# Fitting an antibody to the helices of SigE

How can one binder cover exposed hydrocarbon while also satisfying the acids beside it? This site on the ECF RNA polymerase sigma factor SigE from Parabacteroides poses that problem, with leucines and glutamates interspersed along its helices.

The binder is an antibody Fv. Its residues are marked heavy or light and numbered sequentially along each chain; unmarked residues belong to SigE. All structures and outcomes are computed, with no experiment behind them. Each trial modifies the parent, the best design so far.

SigE sequence: MPAYHDNESDTDVLKDFSEILFSNEETIPSPETEYLRSLVWTELEIALAELPPEQQEIFELTELDGILVKEISKTTGVSVNTLLSRKHYAVEHLRKRLAGLYQDILYS

Starting Fv: VH: EVQLQQSGAELVKPGASVKLSCTASGFTFTTHYMHWVKQRPEQGLEWIGRIFPGVGKTKYDPKFQGKATITADTSSNTAYLQLSSLTSEDTAVYYCARGIYLDYWGQGTTLTVSS VL: DIVLTQSQKFMSTSVGDRVSVTCKASQNIVNTLAWYQQKPGQSPKALIYSATNRYSGVPDRFTGSGSGTDFTLTISNVQSEDLAEYFCQQHGPFSATFGGGTKLEIK

The predicted pose of the binder on its target:
């Protein structure tokens, strides 16, 4: 969850997709729910693969694996500022790349 | 220059375990994924898994969960693949490769599992 | 899961010819595809990333093309040292998926 976004002027596409991908199954799965999850996973996988390696790496380690930027900086020797910059570009790419799918889900 | 030097050929009996190594030079080891890939003549290339050595985070293909264990030693710039409970299906050439794009590959280690 | 299919397992050609190796993805992968060359007795060598980009040191007679689901590695002016097996691979964060390979023989 980004701490910098207190003004919700932009759509939180990545948060909504995260809830689709990682929500616990409290209810009986349906064909529609399974299709939606698969669609979101496939699009995320491809969108991440479009990124430069360093941007792909930092997004995976922080957002998918839950590792703190400070920890990554300490063990790799890459500055926190550089890691945050890479993550910013990755997040912006994903928001743009996934925006069309988000609209289709909302208004279909 | 980027180099990945793998350990020598292994001949082992079924049921045993083996640990293969891949020593990196020419780049910063802690900032690149290291992958392990299995090759058999009729089965092609199969991805086993990867590690990010700077953090130690691993990911495996489900087919290799419980079979393979990937580790890294950042003081020696070496990645390891441990294979347990060996069977004839584990007879293969094993490669290490660097980075998300697998842009540099080691020379391969031949593992033969024979009774 | 993404599946990569190289429908031609074997191809035969002559020095000087132009040959195309194909790879089909089971779903749209945009341009996230790489090509590798493996000569007999050697490890794979990276040729192409992101469908069309040659790595440094790869001869310009090797050309990657395609996007979406249909990808092609074209070798123009084939040389005897191009005797190898060629693999496609989808590069992504969750796994490395390889095509089954295409063995190129040179008469």
């Amino acid at each position: 969850m980004p701490a910098y976004h207190d003004n919700e002027s932009d759509t939180d596409v990545l948060k909504d997709f995260s809830e689709i991908l990682f929500s616990n199954e409290e209810t009986i799965p349906s064909p529609e729910t399974e299709y939606l999850r698969s669609l979101v996973w496939t699009e995320l996988e491809i969108a991440l693969a479009e990124l430069p390696p360093e941007q792909q790496e930092i997004f995976e380690l922080t957002e998918l694996d839950g590792i703190l930027v400070k920890e990554i900086s300490k063990t790799t020797g890459v500055s926190v500022n550089t890691l945050l910059s890479r993550k910013h570009y990755a997040v912006e790419h994903l928001r743009k790349r996934l925006a069309g799918l988000y609209q289709d889900i909302l208004y279909s | 220059e980027v180099q990945l030097q793998q350990s020598g050929a292994e001949l082992v009996k079924p049921g045993a375990s083996v640990k293969l190594s891949c020593t990196a030079s020419g780049f910063t080891f802690t900032t690149h994924y290291m992958h392990w890939v299995k090759q058999r003549p009729e089965q092609g290339l199969e991805w086993i898994g990867r590690i990010f050595p700077g953090v130690g985070k691993t990911k495996y293909d489900p087919k290799f969960q419980g079979k393979a264990t990937i580790t890294a030693d950042t003081s020696s710039n070496t990645a390891y693949l441990q294979l347990s409970s060996l069977t004839s299906e584990d007879t293969a050439v094993y490669y290490c490769a660097r980075g998300i794009y697998l842009d540099y590959w080691g020379q391969g280690t031949t593992l033969t599992v024979s009774s | 899961d993404i599946v990569l299919t190289q429908s031609q397992k074997f191809m035969s050609t002559s020095v000087g010819d132009r040959v195309s190796v194909t790879c089909k993805a089971s779903q749209n992968i945009v341009n996230t595809l790489a090509w590798y060359q493996q000569k007999p007795g050697q490890s794979p060598k990276a040729l192409i990333y992101s469908a069309t980009n040659r790595y440094s040191g790869v001869p310009d007679r090797f050309t990657g093309s395609g996007s979406g689901t249909d990808f092609t590695l074209t070798i123009s002016n084939v040389q005897s040292e191009d005797l190898a097996e060629y693999f496609c691979q989808q590069h992504g964060p969750f796994s490395a998926t390889f095509g089954g390979g295409t063995k190129l023989e040179i008469k």

## Light CDR3 and heavy CDR2

Light G92 only grazes A49 and Q56. Should light G92N bind worse than the parent?

Yes, it is predicted to bind far worse, and the parent stays. No reliable binding mode emerges; the loop may need glycine's small size or backbone freedom.

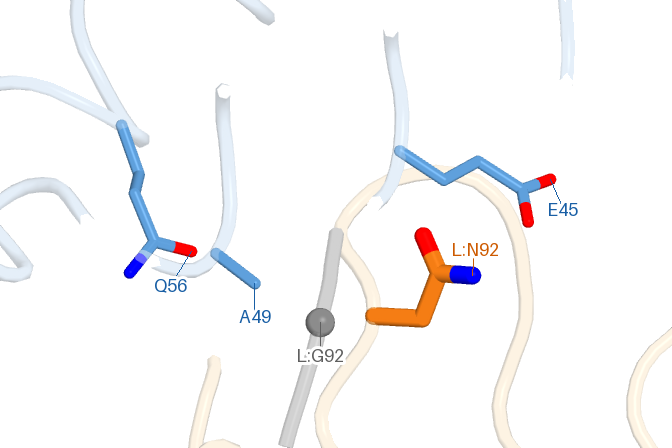
Light G92N beside E45, A49 and Q56, with the old side chain gray, the new one orange and target residues blue. Only one of the repeated predictions is pictured each time, with dashes for its possible hydrogen bonds; some don't hold up in repeat predictions, and the text doesn't count them.

Heavy F52 rests against E57, L61 and T76. Is heavy F52Y an improvement?

Yes, a predicted improvement, and it becomes the parent. Tyrosine keeps E57 and L61 but leaves T76, while light F94 gains L44. A ring with a polar tip plausibly suits this partly acidic, partly oily patch.

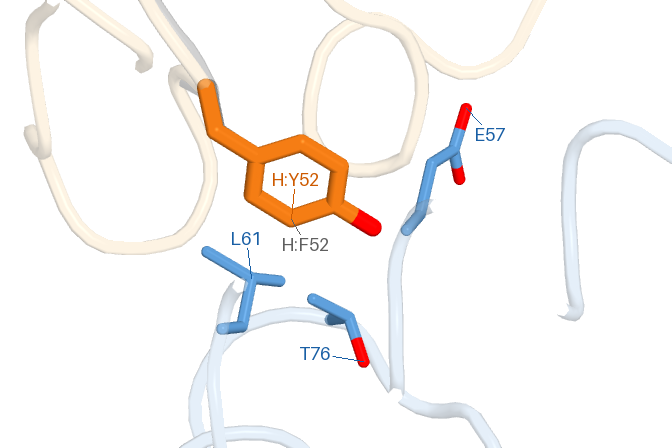
Heavy F52Y with E57, L61 and T76.

Heavy Y52F alters the ring against E57 and L61, heavy V55T the contact with I67 and I72, and light F94G the contact with W41, L44, E45, L48 and L64. Is it true that this variant no longer binds as well?

True, predicted binding is far poorer, and the swaps are dropped. The Fv cannot be placed confidently. Losing light F94's broad hydrophobic contact is a likely cause, though this trial does not isolate it.

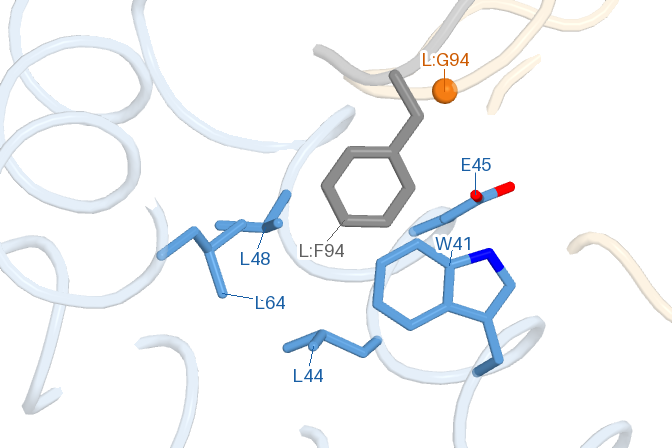
Light F94G among W41, L44, E45, L48 and L64.

Light P93 lies against L48 and A49. Would it be fair to claim that light P93S and the parent bind about equally?

No, the variant is predicted to bind far worse and is set aside. No dependable complex forms in the model. In this parent, the loop may rely on proline's rigidity or packing.

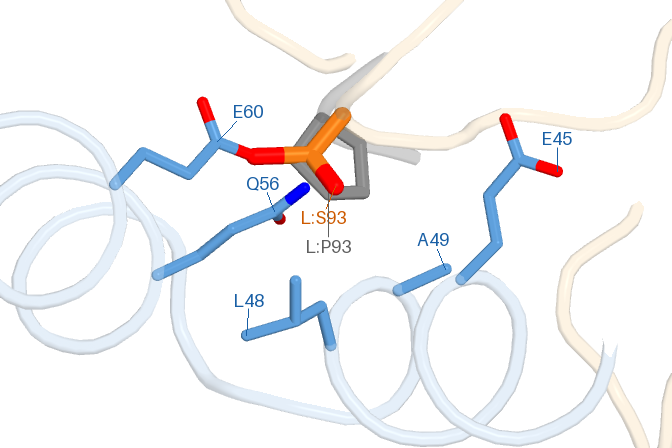
Light P93S near L48, A49 and E60.

Heavy G54 hydrogen-bonds to T75 through its backbone, light Q90 brushes E45 and A49, and light G92 brushes A49 and Q56. How does heavy G54Y with light Q90K and G92Y fare?

It fares far worse in the prediction, leaving the parent unchanged. Its placement is uncertain. Replacing glycines with bulky rings could crowd the interface, but the lysine may also contribute.

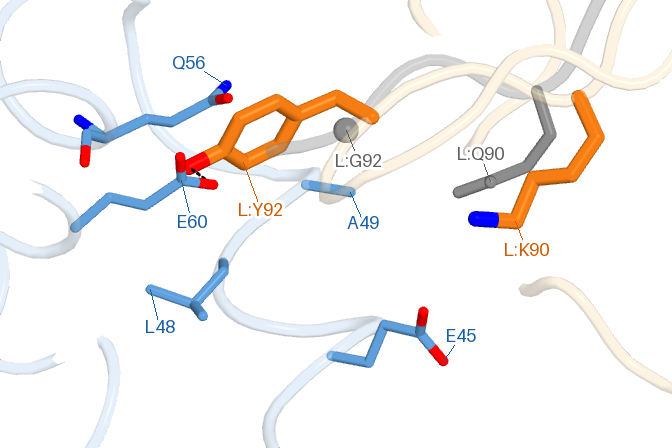
Light G92Y and Q90K near E45, A49 and Q56.

## The acidic patch and the rim

Heavy K57 leans on D65. Should we expect heavy K57V to weaken binding?

No, predicted binding is about the same, so the parent stays. Valine also touches D65, suggesting that lysine's charge adds little here.

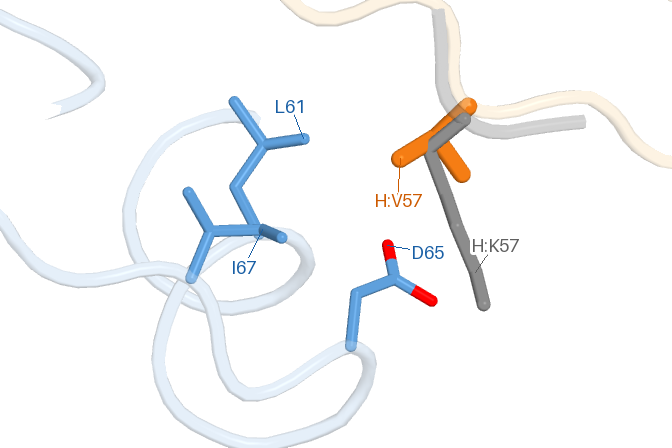
Heavy K57V beside L61, D65 and I67.

Heavy R50 forms a salt bridge with E60, while light N28 and I29 skim I46. Does heavy R50H with light N28P and I29H improve on the parent?

No, it is a predicted step backward and is dropped. Heavy H50 makes no stable contact, and both light replacements still only skim I46. Heavy K59 gains a salt bridge to D65 and light P93 reaches E45, but light F94 loses L44 and L48. The broken E60 bridge is a plausible cause, since histidine is shorter and mostly uncharged.

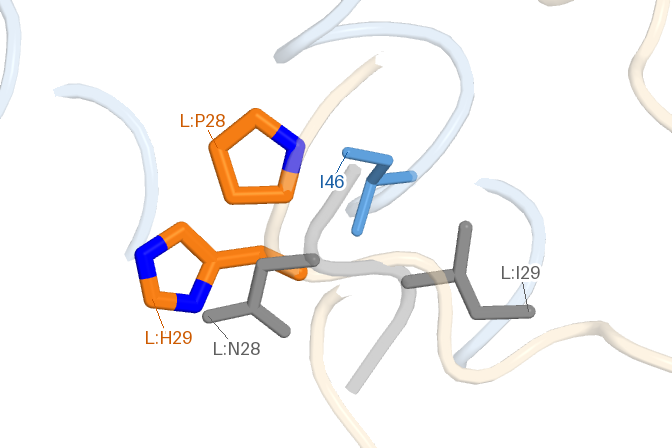
Light N28P and I29H beside the target's I46.

Heavy T31 touches T76, heavy G54 bonds to T75, and light S95 scarcely reaches E45. True or false: with heavy T31R, heavy G54H and light S95F, binding falls off?

True, it is computed to fall sharply, and the parent remains. No trustworthy arrangement emerges. Each swap adds bulk, so crowding is possible, but none can be singled out.

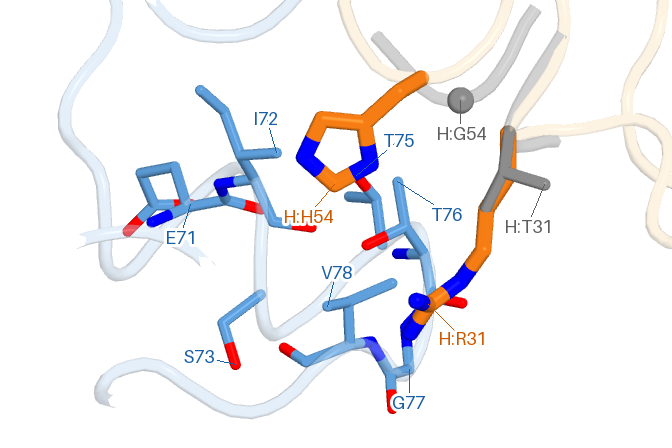
Heavy T31R and G54H, laid onto the parent's pose, near T75, T76 and G77.

## The CDR3 loops

Heavy Y101 sits on P53. Does the claim hold that heavy Y101R binds about as well as the parent?

No, it is predicted to bind worse and is not kept. Arginine still covers P53, and light P93 gains E45, so the contacts do not explain the decline.

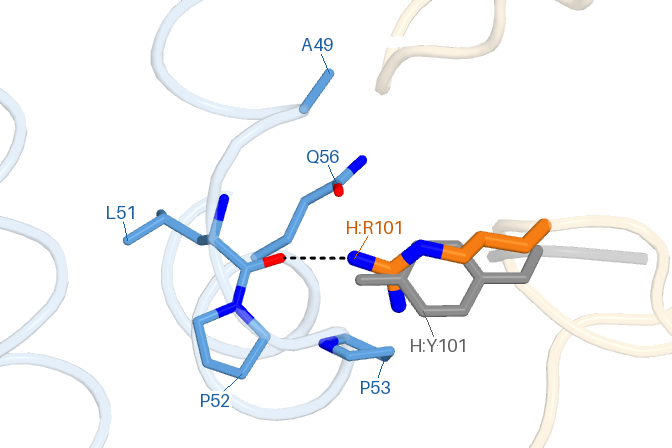
Heavy Y101R near P52, P53 and Q56.

Heavy I100 meets P53, Q56 and E57, heavy Y101 meets P53, and light P93 meets L48 and A49. How do heavy I100T, heavy Y101R and light P93S fare together?

They fare better in the prediction, and all enter the parent. Both heavy positions keep their partners. Light S93 gives up A49, retains L48 and hydrogen-bonds to E60, while light I29 settles against I46.

Heavy Y101R and light P93S each hurt alone, so context matters. The smaller, more polar threonine may let the loops settle so that serine reaches E60, but heavy I100T is untested alone.

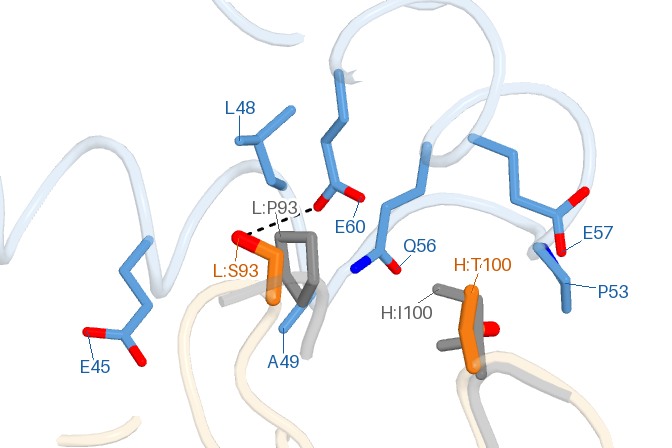
Light P93S and heavy I100T with L48, P53, Q56, E57 and E60.

Heavy R50 pairs with E60, heavy R101 covers P53, and light S93 engages L48 and E60. Should heavy R50H, heavy R101M and light S93H together bind worse?

Yes, worse by prediction, so the parent stands. Heavy M101 keeps P53, and light H93 contacts L48 and hydrogen-bonds to Q56 and E60. Light I2 gains I46. Heavy T100 trades its Q56 and E57 packing for a hydrogen bond to E57, heavy Y52 loses E57, and heavy H50 has no lasting partner. The new hydrogen bonds may not repay the lost salt bridge and packing.

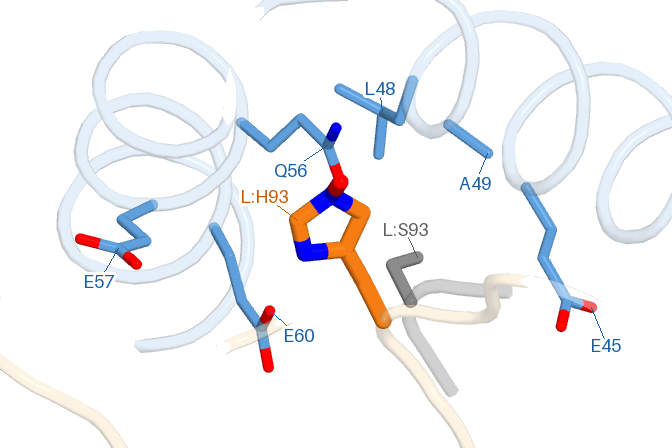
Light S93H beside L48, Q56 and E60.

Light G92 now makes only glancing contact with E45 and A49. Is light G92Y a step forward?

No, it is a large predicted step backward and is discarded. As with asparagine, no convincing complex emerges, again suggesting that this position needs glycine's compactness or flexibility.

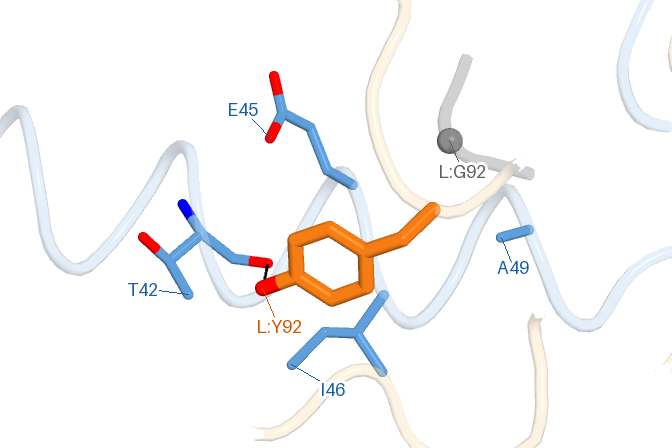
Light G92Y near T42, E45, I46 and A49.

## Heavy CDR2 and the surrounding loops

Heavy T30 touches T76, heavy Y52 covers E57 and L61, and light G92 grazes E45 and A49. Is it true that heavy T30I, heavy Y52V and light G92R leave the Fv binding less well?

True, far less well in the model, and the parent stays. The new contacts cannot be read reliably. Losing light G92 might suffice, given the earlier single swaps, though removing the tyrosine ring could also matter.

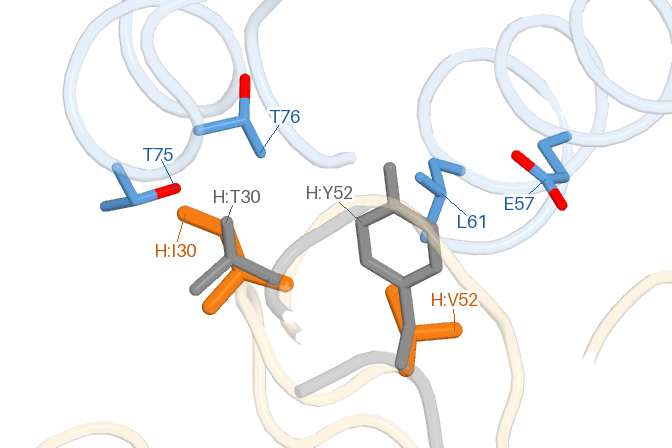
Heavy Y52V and T30I, laid onto the parent's pose, with E57, L61, T75 and T76.

Heavy K57 still rests on D65. Is it fair to say that heavy K57V and the current parent bind about equally?

No, the variant is predicted to bind better and becomes the parent. Valine touches both D65 and I67, and heavy Y52 gains a hydrogen bond to E57. Heavy G54 loses its T75 bond and heavy V55 leaves I72. Since this swap was neutral earlier, the intervening CDR3 changes may position valine to meet the hydrophobic I67.

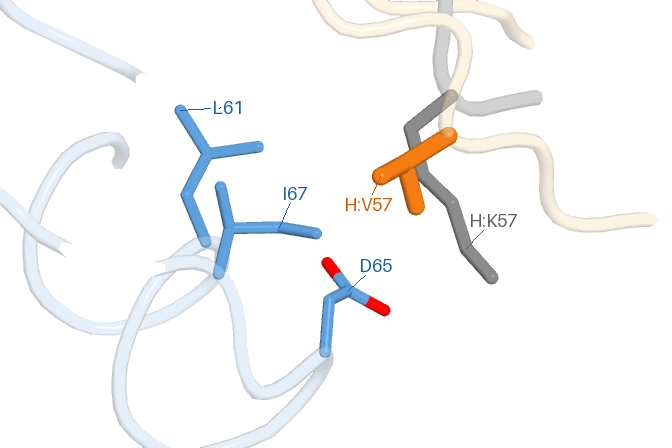
Heavy K57V with L61, D65 and I67.

Heavy T100 contacts P53, Q56 and E57, heavy R101 contacts P53, and light F94 spans W41, L44, E45, L48 and L64. How do heavy T100R, heavy R101N and light F94G fare?

They fare far worse by prediction and are dropped. No credible binding mode remains. Stripping the ring from its hydrophobic patch is again a suspect, although either heavy swap could contribute.

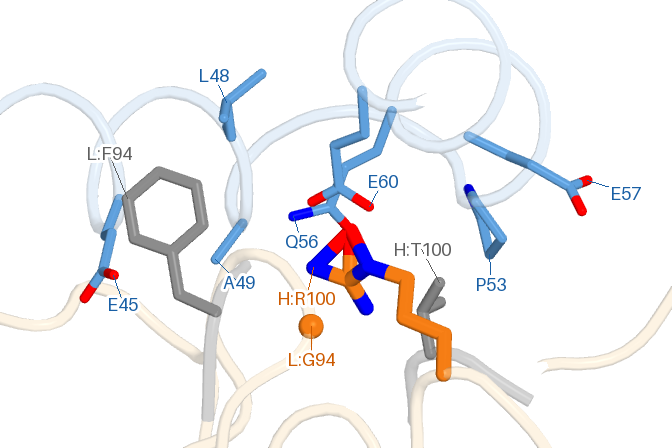
Heavy T100R and light F94G with E45, L48, P53, Q56 and E57.

## The whole interface

The best design carries heavy F52Y, K57V, I100T and Y101R, plus light P93S. It is predicted to bind far better than the start, with moderate confidence in its modelled interface.

Final Fv: VH: EVQLQQSGAELVKPGASVKLSCTASGFTFTTHYMHWVKQRPEQGLEWIGRIYPGVGVTKYDPKFQGKATITADTSSNTAYLQLSSLTSEDTAVYYCARGTRLDYWGQGTTLTVSS VL: DIVLTQSQKFMSTSVGDRVSVTCKASQNIVNTLAWYQQKPGQSPKALIYSATNRYSGVPDRFTGSGSGTDFTLTISNVQSEDLAEYFCQQHGSFSATFGGGTKLEIK

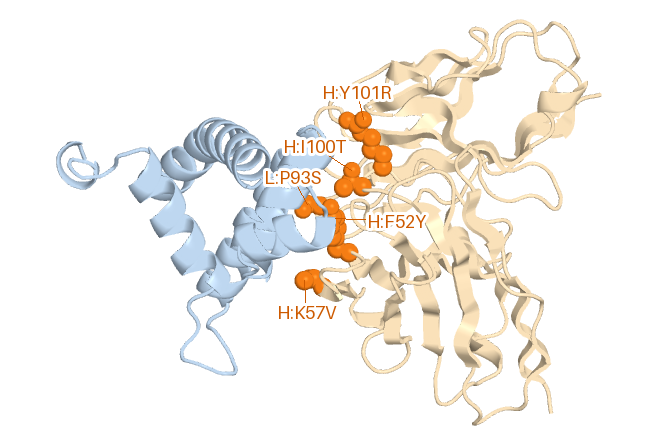
The final complex, with SigE pale blue, the Fv pale orange and side chains that differ from the start as orange spheres.

What does SigE want from a binder?

The predictions favor polar partners around E60: a positive charge at heavy R50 and hydroxyls at heavy Y33 and light S93. Alongside them they favor an aromatic ring at light F94 for W41 and the nearby leucines, tyrosine at heavy 52 for E57 and L61, and compact hydrophobic side chains at heavy 55 and 57 for I67. Heavy T100 and R101 cover P53, and are supported only as a set with light S93.

The predictions argue against replacing light G92. Shortening heavy R50, removing the light F94 ring or enlarging heavy G54 also looks risky, although those swaps appear only in combination with others.